# Side-chain replacements in a minibinder against bacteriohemerythrin

The target is bacteriohemerythrin from an unclassified Mariprofundus.

Target sequence: MLYIRWNEENELGIDIIDEQHRGVVSTINSFYYGVSQGLSKQSLTLTKGMLDEMTIMHFETEERFLEQMGYPHLHSHALLHQKLLTKMSTIYDESIKNSDPEPFLKFLKNWWLHHINEEDRAYARYLEINGKLP

Starting minibinder: QEDEDDEDEDEEDLEEVEDQLLRFGDMLRRQVRRGGGDRKRRIIFFLKKFLKRIDKELEEAERDGDEDDEPMRRFLRELRRIFRNVLNEIQAQ

Folding the sequences together gives this model.
Amino acid sequence: MLYIRWNEENELGIDIIDEQHRGVVSTINSFYYGVSQGLSKQSLTLTKGMLDEMTIMHFETEERFLEQMGYPHLHSHALLHQKLLTKMSTIYDESIKNSDPEPFLKFLKNWWLHHINEEDRAYARYLEINGKLP
Amino acid sequence: QEDEDDEDEDEEDLEEVEDQLLRFGDMLRRQVRRGGGDRKRRIIFFLKKFLKRIDKELEEAERDGDEDDEPMRRFLRELRRIFRNVLNEIQAQ
Repeated sequence: MLYIRWNEENELGIDIIDEQHRGVVSTINSFYYGVSQGLSKQSLTLTKGMLDEMTIMHFETEERFLEQMGYPHLHSHALLHQKLLTKMSTIYDESIKNSDPEPFLKFLKNWWLHHINEEDRAYARYLEINGKLP
Repeated sequence: QEDEDDEDEDEEDLEEVEDQLLRFGDMLRRQVRRGGGDRKRRIIFFLKKFLKRIDKELEEAERDGDEDDEPMRRFLRELRRIFRNVLNEIQAQ
């Protein structure tokens, strides 16, 4: 059973964004399985590093897309992205220090599901209402 | 939800995990294709470090040979296979 179950209800209707969301979720699910199988802290940290890179690239893609579309709340949306990157690093370091991955996993699941279903949904609805969905 | 449904699905979980790993690898390939040379170099450096670590862990796990660790060994082999393919494809471009 996957840690995060991706449903079509999570889709925003923007192909490149939905594709990248699925990729991030798949990376988190891979990390979760690695934890459950007892992968070393070193391997988990390298997996987390790849998650960081993918997350940064996704945020760059999304923010550039929103800029091109004229989304009025781009600045506050980008601040949420910056906060995630900082908090993710802090929580991960604590999880490694304490040998306890659950706070990190729970943070990722709750943050990404909320962000996609609420904050990203909001920009998708803005674009739909203004006839800007690609 | 996570507690009550998980007791005996380990084999199906591994198949689902393989699909997740393939999607993970697909995202890396697509980001390289969309990015510039700096992004490509960073992803290659990272994949090489990751694969080197996975090789070491797989070697250790195979040396121990504990049958209870077979799911971990299978997972490590899938990681190695999938991300070696990603690295080779990115470098061949």

All structures and binding outcomes here are computed predictions, not measurements.

## Trial 1: D6Q and R23Q

The starting design serves as the reference. Binder D6 has no stable target contact, while R23, in helix 1, lies against target R22, G23 and S26 and hydrogen-bonds to S26. Under D6Q and R23Q, predicted affinity hardly moves, and the reference stands. Q6 makes no lasting contact, and Q23 only grazes target R22 and S26. Relief from two neighboring positive charges may offset the lost contacts.

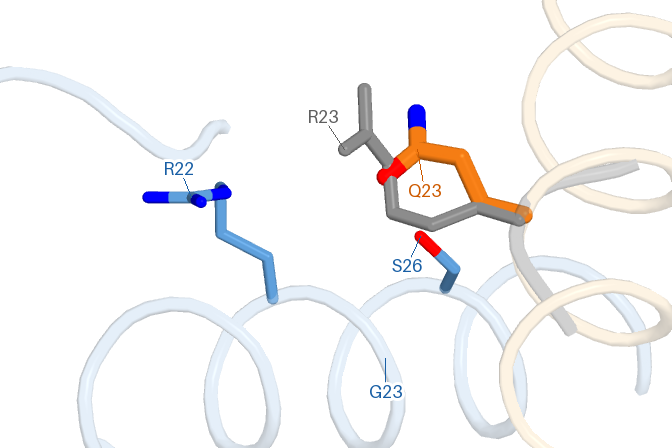
R23Q near target R22, G23 and S26, with the old side chain gray, the new one orange and target residues blue. Each close-up shows one of several predicted models, with close polar atoms joined by dashes; the text counts only contacts that most of the models share.

## Trial 2: L28M and R42E

Binder L28 rests on target M54, and R42, in helix 2, forms a salt bridge with target E53. After both replacements, the binder is predicted to bind far more loosely, so neither is kept. The pose shifts and both positions lose steady contact. A glutamate facing target E53 would be repelled, although M28 may share the responsibility.

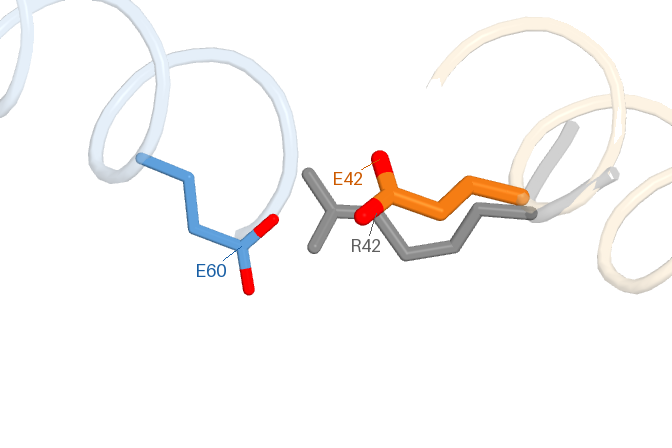
R42E and target E60, with the old binder overlaid on the new pose.

## Trial 3: E16W and F75L

Binder E16 touches target L2, and F75, in helix 3, nestles against target Y33, G34 and L39. The prediction places this pair far below the reference. W16 still meets target L2, but L75 disengages and binder Q20 loses its hydrogen bonds. Leucine may be too short to fill the aromatic site, or the tryptophan may disturb its neighbors.

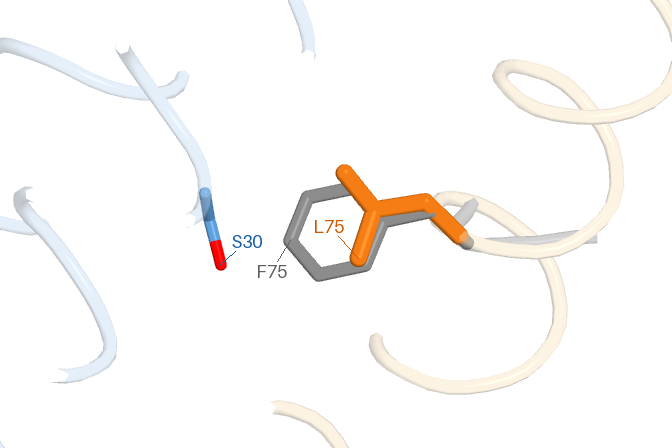
F75L and target S30, with the old binder overlaid on the new pose.

## Trial 4: Q20Y and L21V

Binder Q20 touches target L2 and hydrogen-bonds to target S26 and N29, while L21 only brushes target S30. The affinity predicted with Q20Y and L21V trails the reference by a wide margin. Y20 loses target N29 and bonds to S26 through its backbone, and V21 remains peripheral. The ring probably cannot reproduce glutamine's polar contacts, though the effect of V21 is not separated.

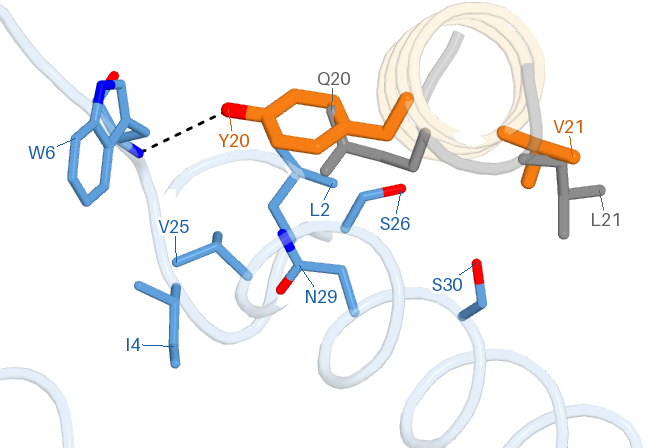
Q20Y and L21V beside target L2, S26, N29 and S30.

## Trial 5: F24L and F50W

Binder F24 sits among target T27, T47, M50 and M54, and binder F50 lies against target L46 and M50. With F24L and F50W, the binder is expected to bind about as before, and the reference is unchanged. L24 keeps only target M54, while W50 adds a hydrogen bond to target T47. Both replacements may be harmless, or their effects may cancel.

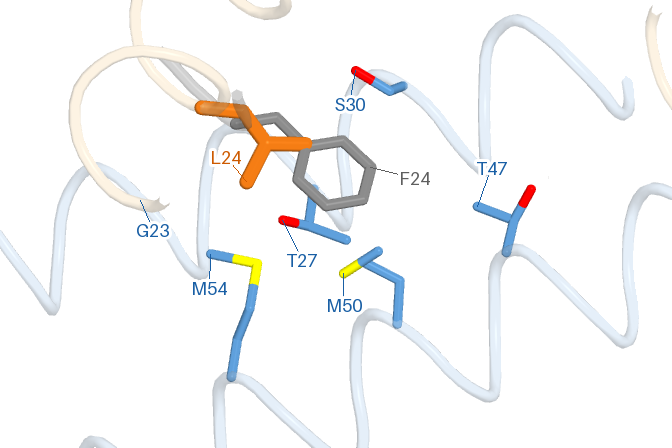
F24L among target T27, T47, M50 and M54.

## Trial 6: L28W and F50L

Binder L28 contacts target M54, and F50 contacts target L46 and M50. Predicted binding goes down sharply with this pair, which is discarded. W28 reaches target E53 as well as M54, and L50 keeps both partners, but binder Q20 loses target N29. The bulky indole may displace helix 1, or leucine may fill its site less completely.

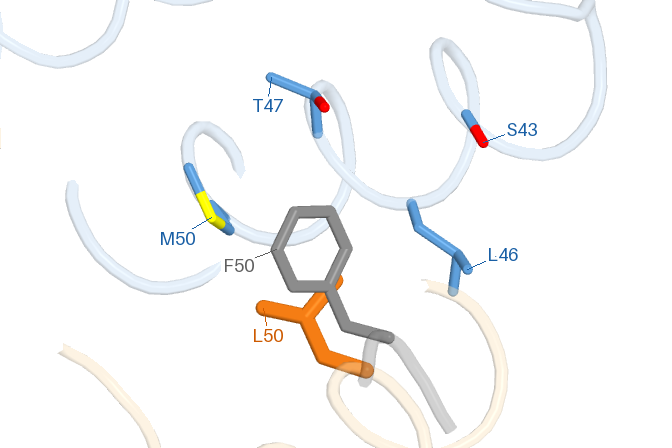
F50L beside target S43, L46, T47 and M50.

## Trial 7: M27F and L28R

Binder M27 fits against target Q20, G23, V24 and M54, with L28 also on M54. Under M27F and L28R, predicted affinity falls steeply, and the reference stays. The modelled pose is too uncertain to assign new contacts. A rigid ring and a charge could each be hard to accommodate on this close-fitting, largely nonpolar patch.

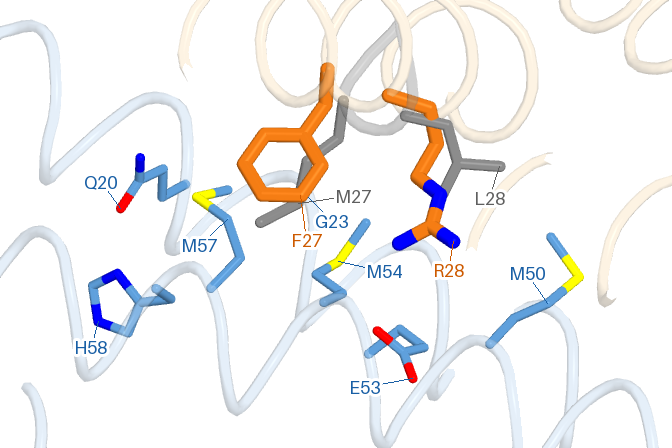
M27F and L28R near target Q20, G23, M54 and M57, in an uncertain pose.

## Trial 8: E57A and L76K

Binder E57, in helix 2, hydrogen-bonds to target S43 and to the side chain and backbone of S40. Binder L76 rests on target L39. After E57A and L76K, the binder is predicted to hold much more loosely, and both are dropped. In a shifted pose, both new residues touch target L46, and K76 bonds to target S43. Losing the carboxylate's hydrogen bonds is a plausible cause, as is charging a hydrophobic position.

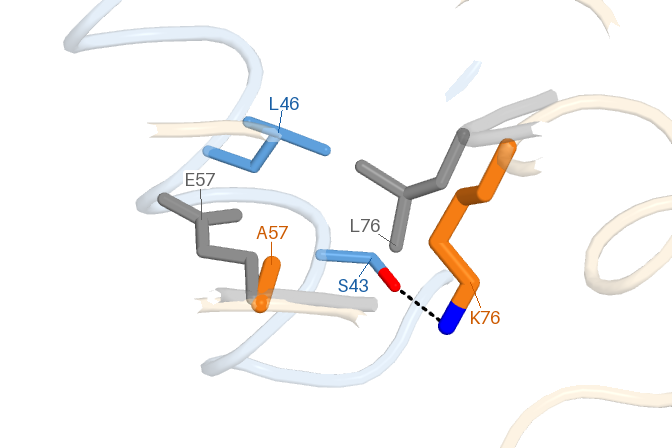
E57A and L76K near target S43 and L46, with the old binder overlaid on the new pose.

## Trial 9: K49Y and F75Y

Binder K49 leans on target L46, and F75 on target Y33, G34 and L39. The prediction puts the two tyrosines far below the reference. Y49 scarcely reaches target L46, while Y75 gains hydrogen bonds to target S30 but leaves G34. Several helix 1 contacts disappear, so accommodating the hydroxyl may cost more than its bonds return, though Y49 could also be responsible.

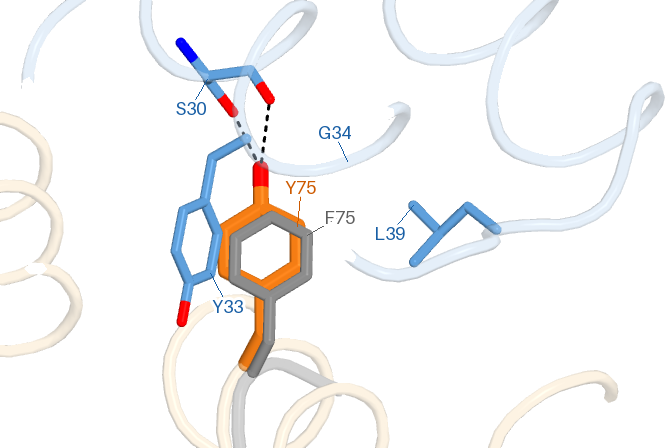
F75Y among target S30, Y33, G34 and L39.

## Trial 10: E57Y and L76W

Binder E57 bonds to target S40 and S43, and L76 touches target L39. The affinity computed with E57Y and L76W falls far short of the reference. The binder repositions, with Y57 against target Q42, S43 and L46, and W76 against target L46, T47 and M50. This new packing apparently fails to compensate for the lost serine bonds and helix 1 contacts.

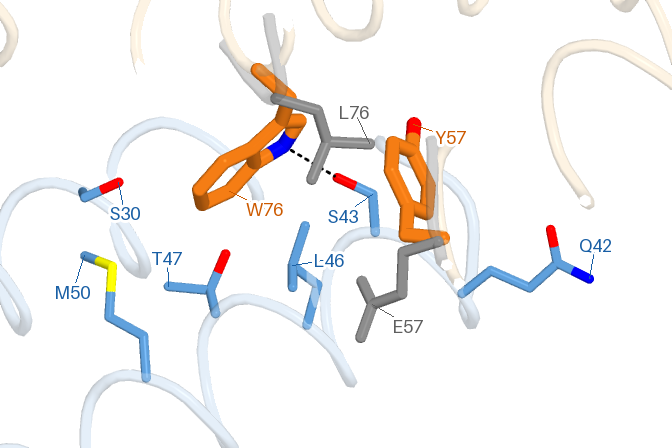
E57Y and L76W near target Q42, S43, L46 and M50, with the old binder overlaid on the new pose.

## Trial 11: Q20E

Binder Q20 touches target L2 and hydrogen-bonds to target S26 and N29. With Q20E, the binder is expected to bind much as before, so the reference stands. Glutamate preserves these contacts and adds a salt bridge to target R22. Matching shape and hydrogen bonding seem to matter more here than charge.

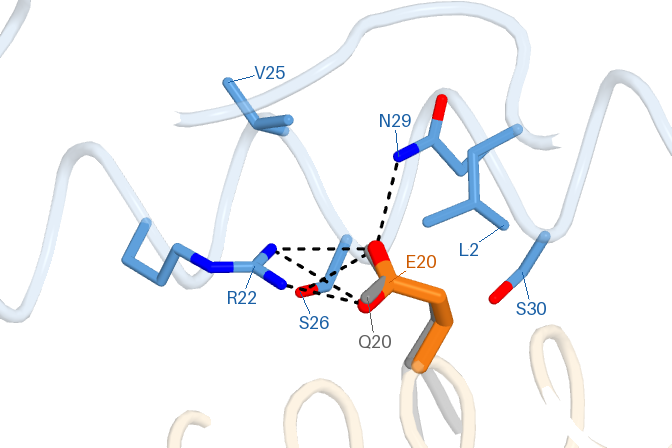
Q20E among target L2, R22, S26 and N29.

## Trial 12: E57Y

This trial replaces binder E57, the partner of target S40 and S43, on its own. Predicted binding goes down sharply, and the replacement is not kept. The pose shifts, and Y57 bonds to the backbone of target Q42 instead of the serines. E57Y thus suffices for a large predicted loss, suggesting that the carboxylate holds the binder in register.

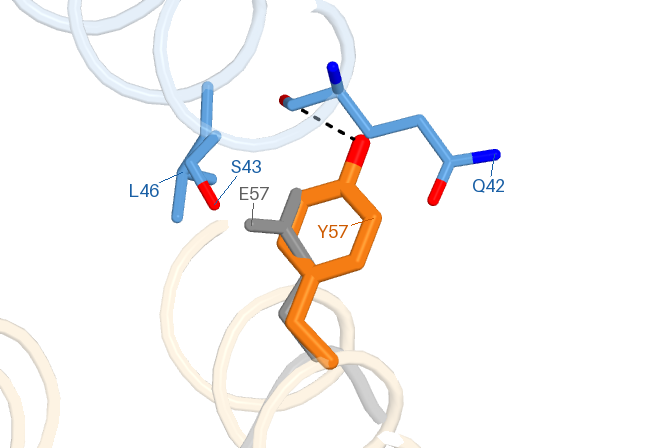
E57Y near target Q42, S43 and L46, with the old binder overlaid on the new pose.

## Trial 13: F46Y and F50M

Binder F46 covers target L46, G49 and M50, and F50 shares L46 and M50. Under F46Y and F50M, predicted affinity moves downward, leaving the reference in place. Y46 trades target L46 for E53 and bonds to the backbone of target M50. The new methionine keeps both partners, but binder E57 loses part of its hold on target S40. The two phenylalanines may seat helix 2 better.

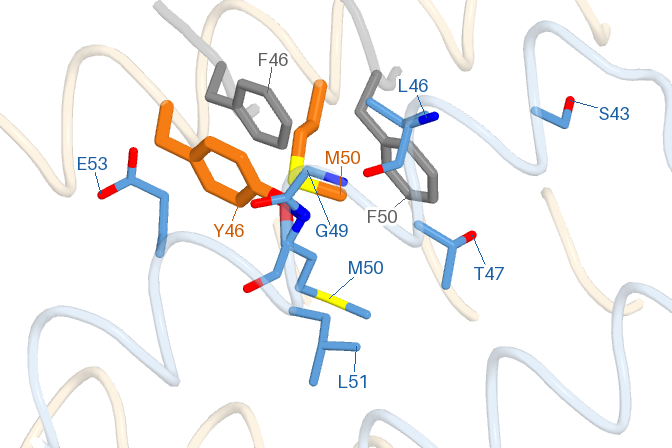
F46Y and F50M beside target L46, G49, M50 and E53.

## Trial 14: D6E and R39E

Binder D6 has no stable target contact, while R39 lies on target M57 and forms a salt bridge with target E60. After D6E and R39E, the binder is predicted to bind far more loosely, and neither is retained. The pose shifts, E6 remains unengaged, and E39 only skims target R64. Charge reversal opposite target E60 is the likelier cause.

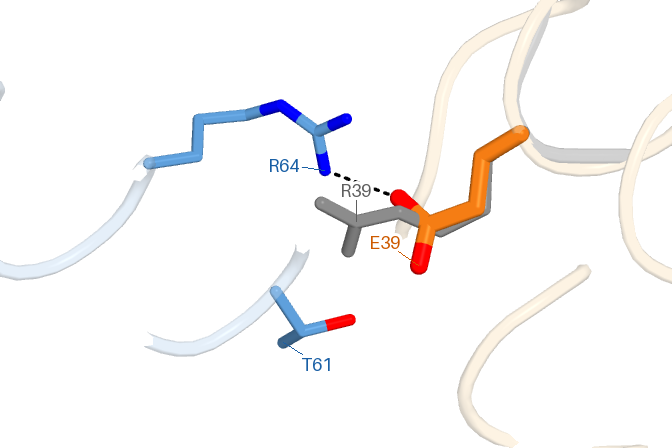
R39E near target T61 and R64, with the old binder overlaid on the new pose.

## Trial 15: F24L and Q31M

Binder F24 contacts target T27, T47, M50 and M54, and Q31 touches target M57. The prediction places F24L with Q31M above the reference, and both are carried forward in a new reference. L24 retains all but target T47, while M31 spans target Q20, M54 and M57. Methionine plausibly extends the nonpolar packing over the target's methionines, but neither replacement is tested alone.

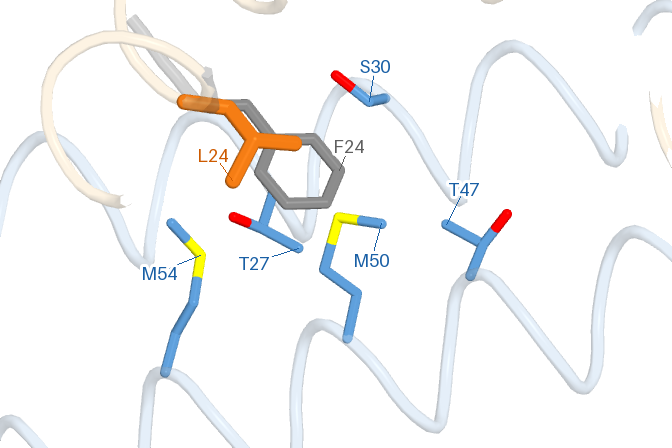
F24L among target T27, T47, M50 and M54.

## Trial 16: R23Y

Binder R23 lies against target G23, S26 and the like-charged R22. The affinity predicted with R23Y exceeds that of the reference, and this design takes its place. Y23 rests on target R22 and G23 and hydrogen-bonds to the backbone of target E19. Since glutamine, in trial 1, removes the charge without a predicted gain, the ring's packing and hydrogen bond probably contribute.

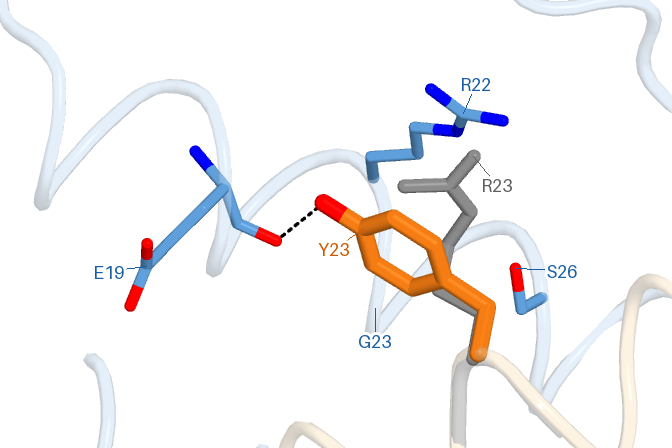
R23Y beside target E19, R22, G23 and S26.

## Trial 17: F50W

Binder F50 contacts target L46 and M50. With F50W added to the reference, the binder is expected to bind less readily, so phenylalanine stays. W50 bonds to target T47, but binder F46 loses target L46 and binder R42 loses its packing against target E53. The larger ring may crowd helix 2, a cost that the different background of trial 5 may mask.

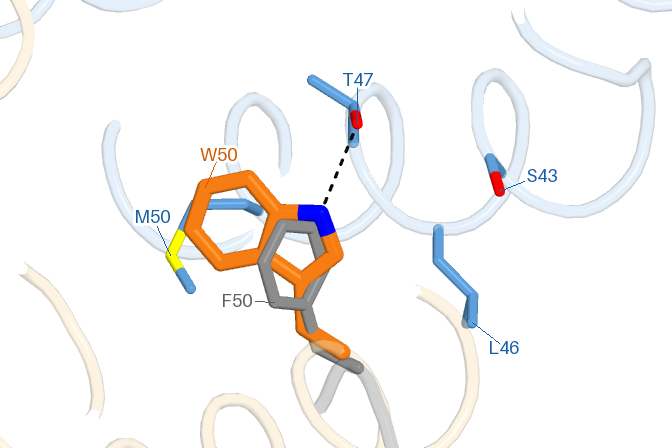
F50W beside target S43, L46, T47 and M50.

## Trial 18: R34N

Binder R34 touches target I16 and forms a salt bridge with target E19. Predicted binding stays about level with R34N, which is not adopted. The shorter asparagine has no stable target contact. These interactions appear dispensable, perhaps because binder R30 can also pair with target E19.

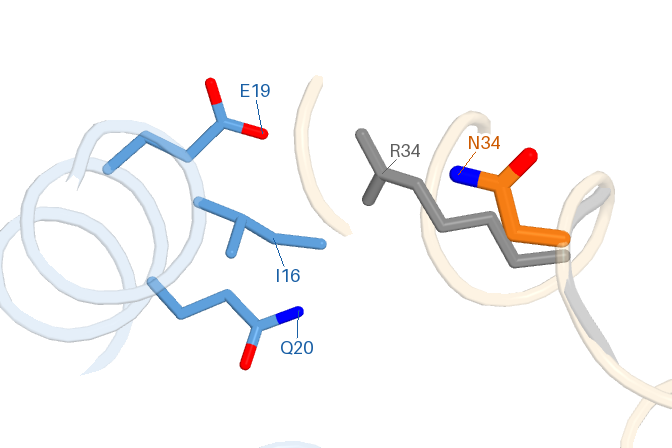
R34N near target I16, E19 and Q20.

## Trial 19: V17I

Binder V17 rests on target Y33. Under V17I, predicted affinity is essentially unchanged, and the reference stands. Isoleucine keeps target Y33 and also reaches N29 and S30. The site seems to have room for an extra carbon, but these polar neighbors may offer it little.

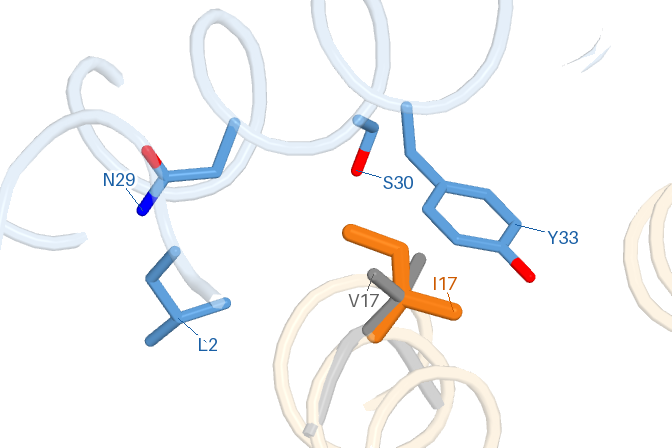
V17I beside target N29, S30 and Y33.

## Final design and what the target favors

The best design is that of trial 16, carrying R23Y, F24L and Q31M. It is predicted to bind far better than the starting design, with a confidently modelled interface.

Final minibinder: QEDEDDEDEDEEDLEEVEDQLLYLGDMLRRMVRRGGGDRKRRIIFFLKKFLKRIDKELEEAERDGDEDDEPMRRFLRELRRIFRNVLNEIQAQ

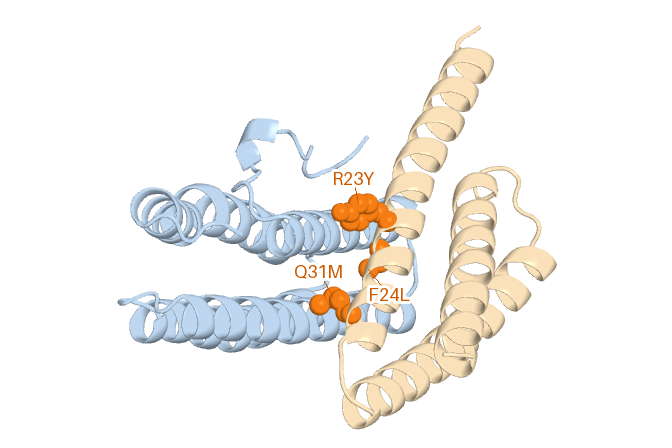
The final complex, with the target pale blue, the binder pale orange and the side chains that differ from the start as orange spheres.

The predictions favor a nonpolar center over target L46, M50, M54 and M57, supplied by binder L24, M27, L28, M31, F46 and F50. Binder F75 and L76 form a second hydrophobic patch around target Y33 and L39. At binder position 23, tyrosine is preferred to arginine beside target R22.

Polar contacts appear to set the register. The predictions favor glutamate at binder position 57 for target S40 and S43, glutamine or glutamate at 20 for target S26 and N29, and arginines at 39 and 42 opposite target E60 and E53. Binder positions 17 and 34 are more tolerant.

The predictions disfavor tyrosine at binder position 57 and tryptophan at 50. Evidence from paired replacements also argues, less directly, against acids at 39 and 42, bulkier or charged residues at 27, 28 and 76, tyrosine at 20 and 46, and leucine or tyrosine at 75. A new hydrogen bond seems to offer little when the surrounding fit is disturbed.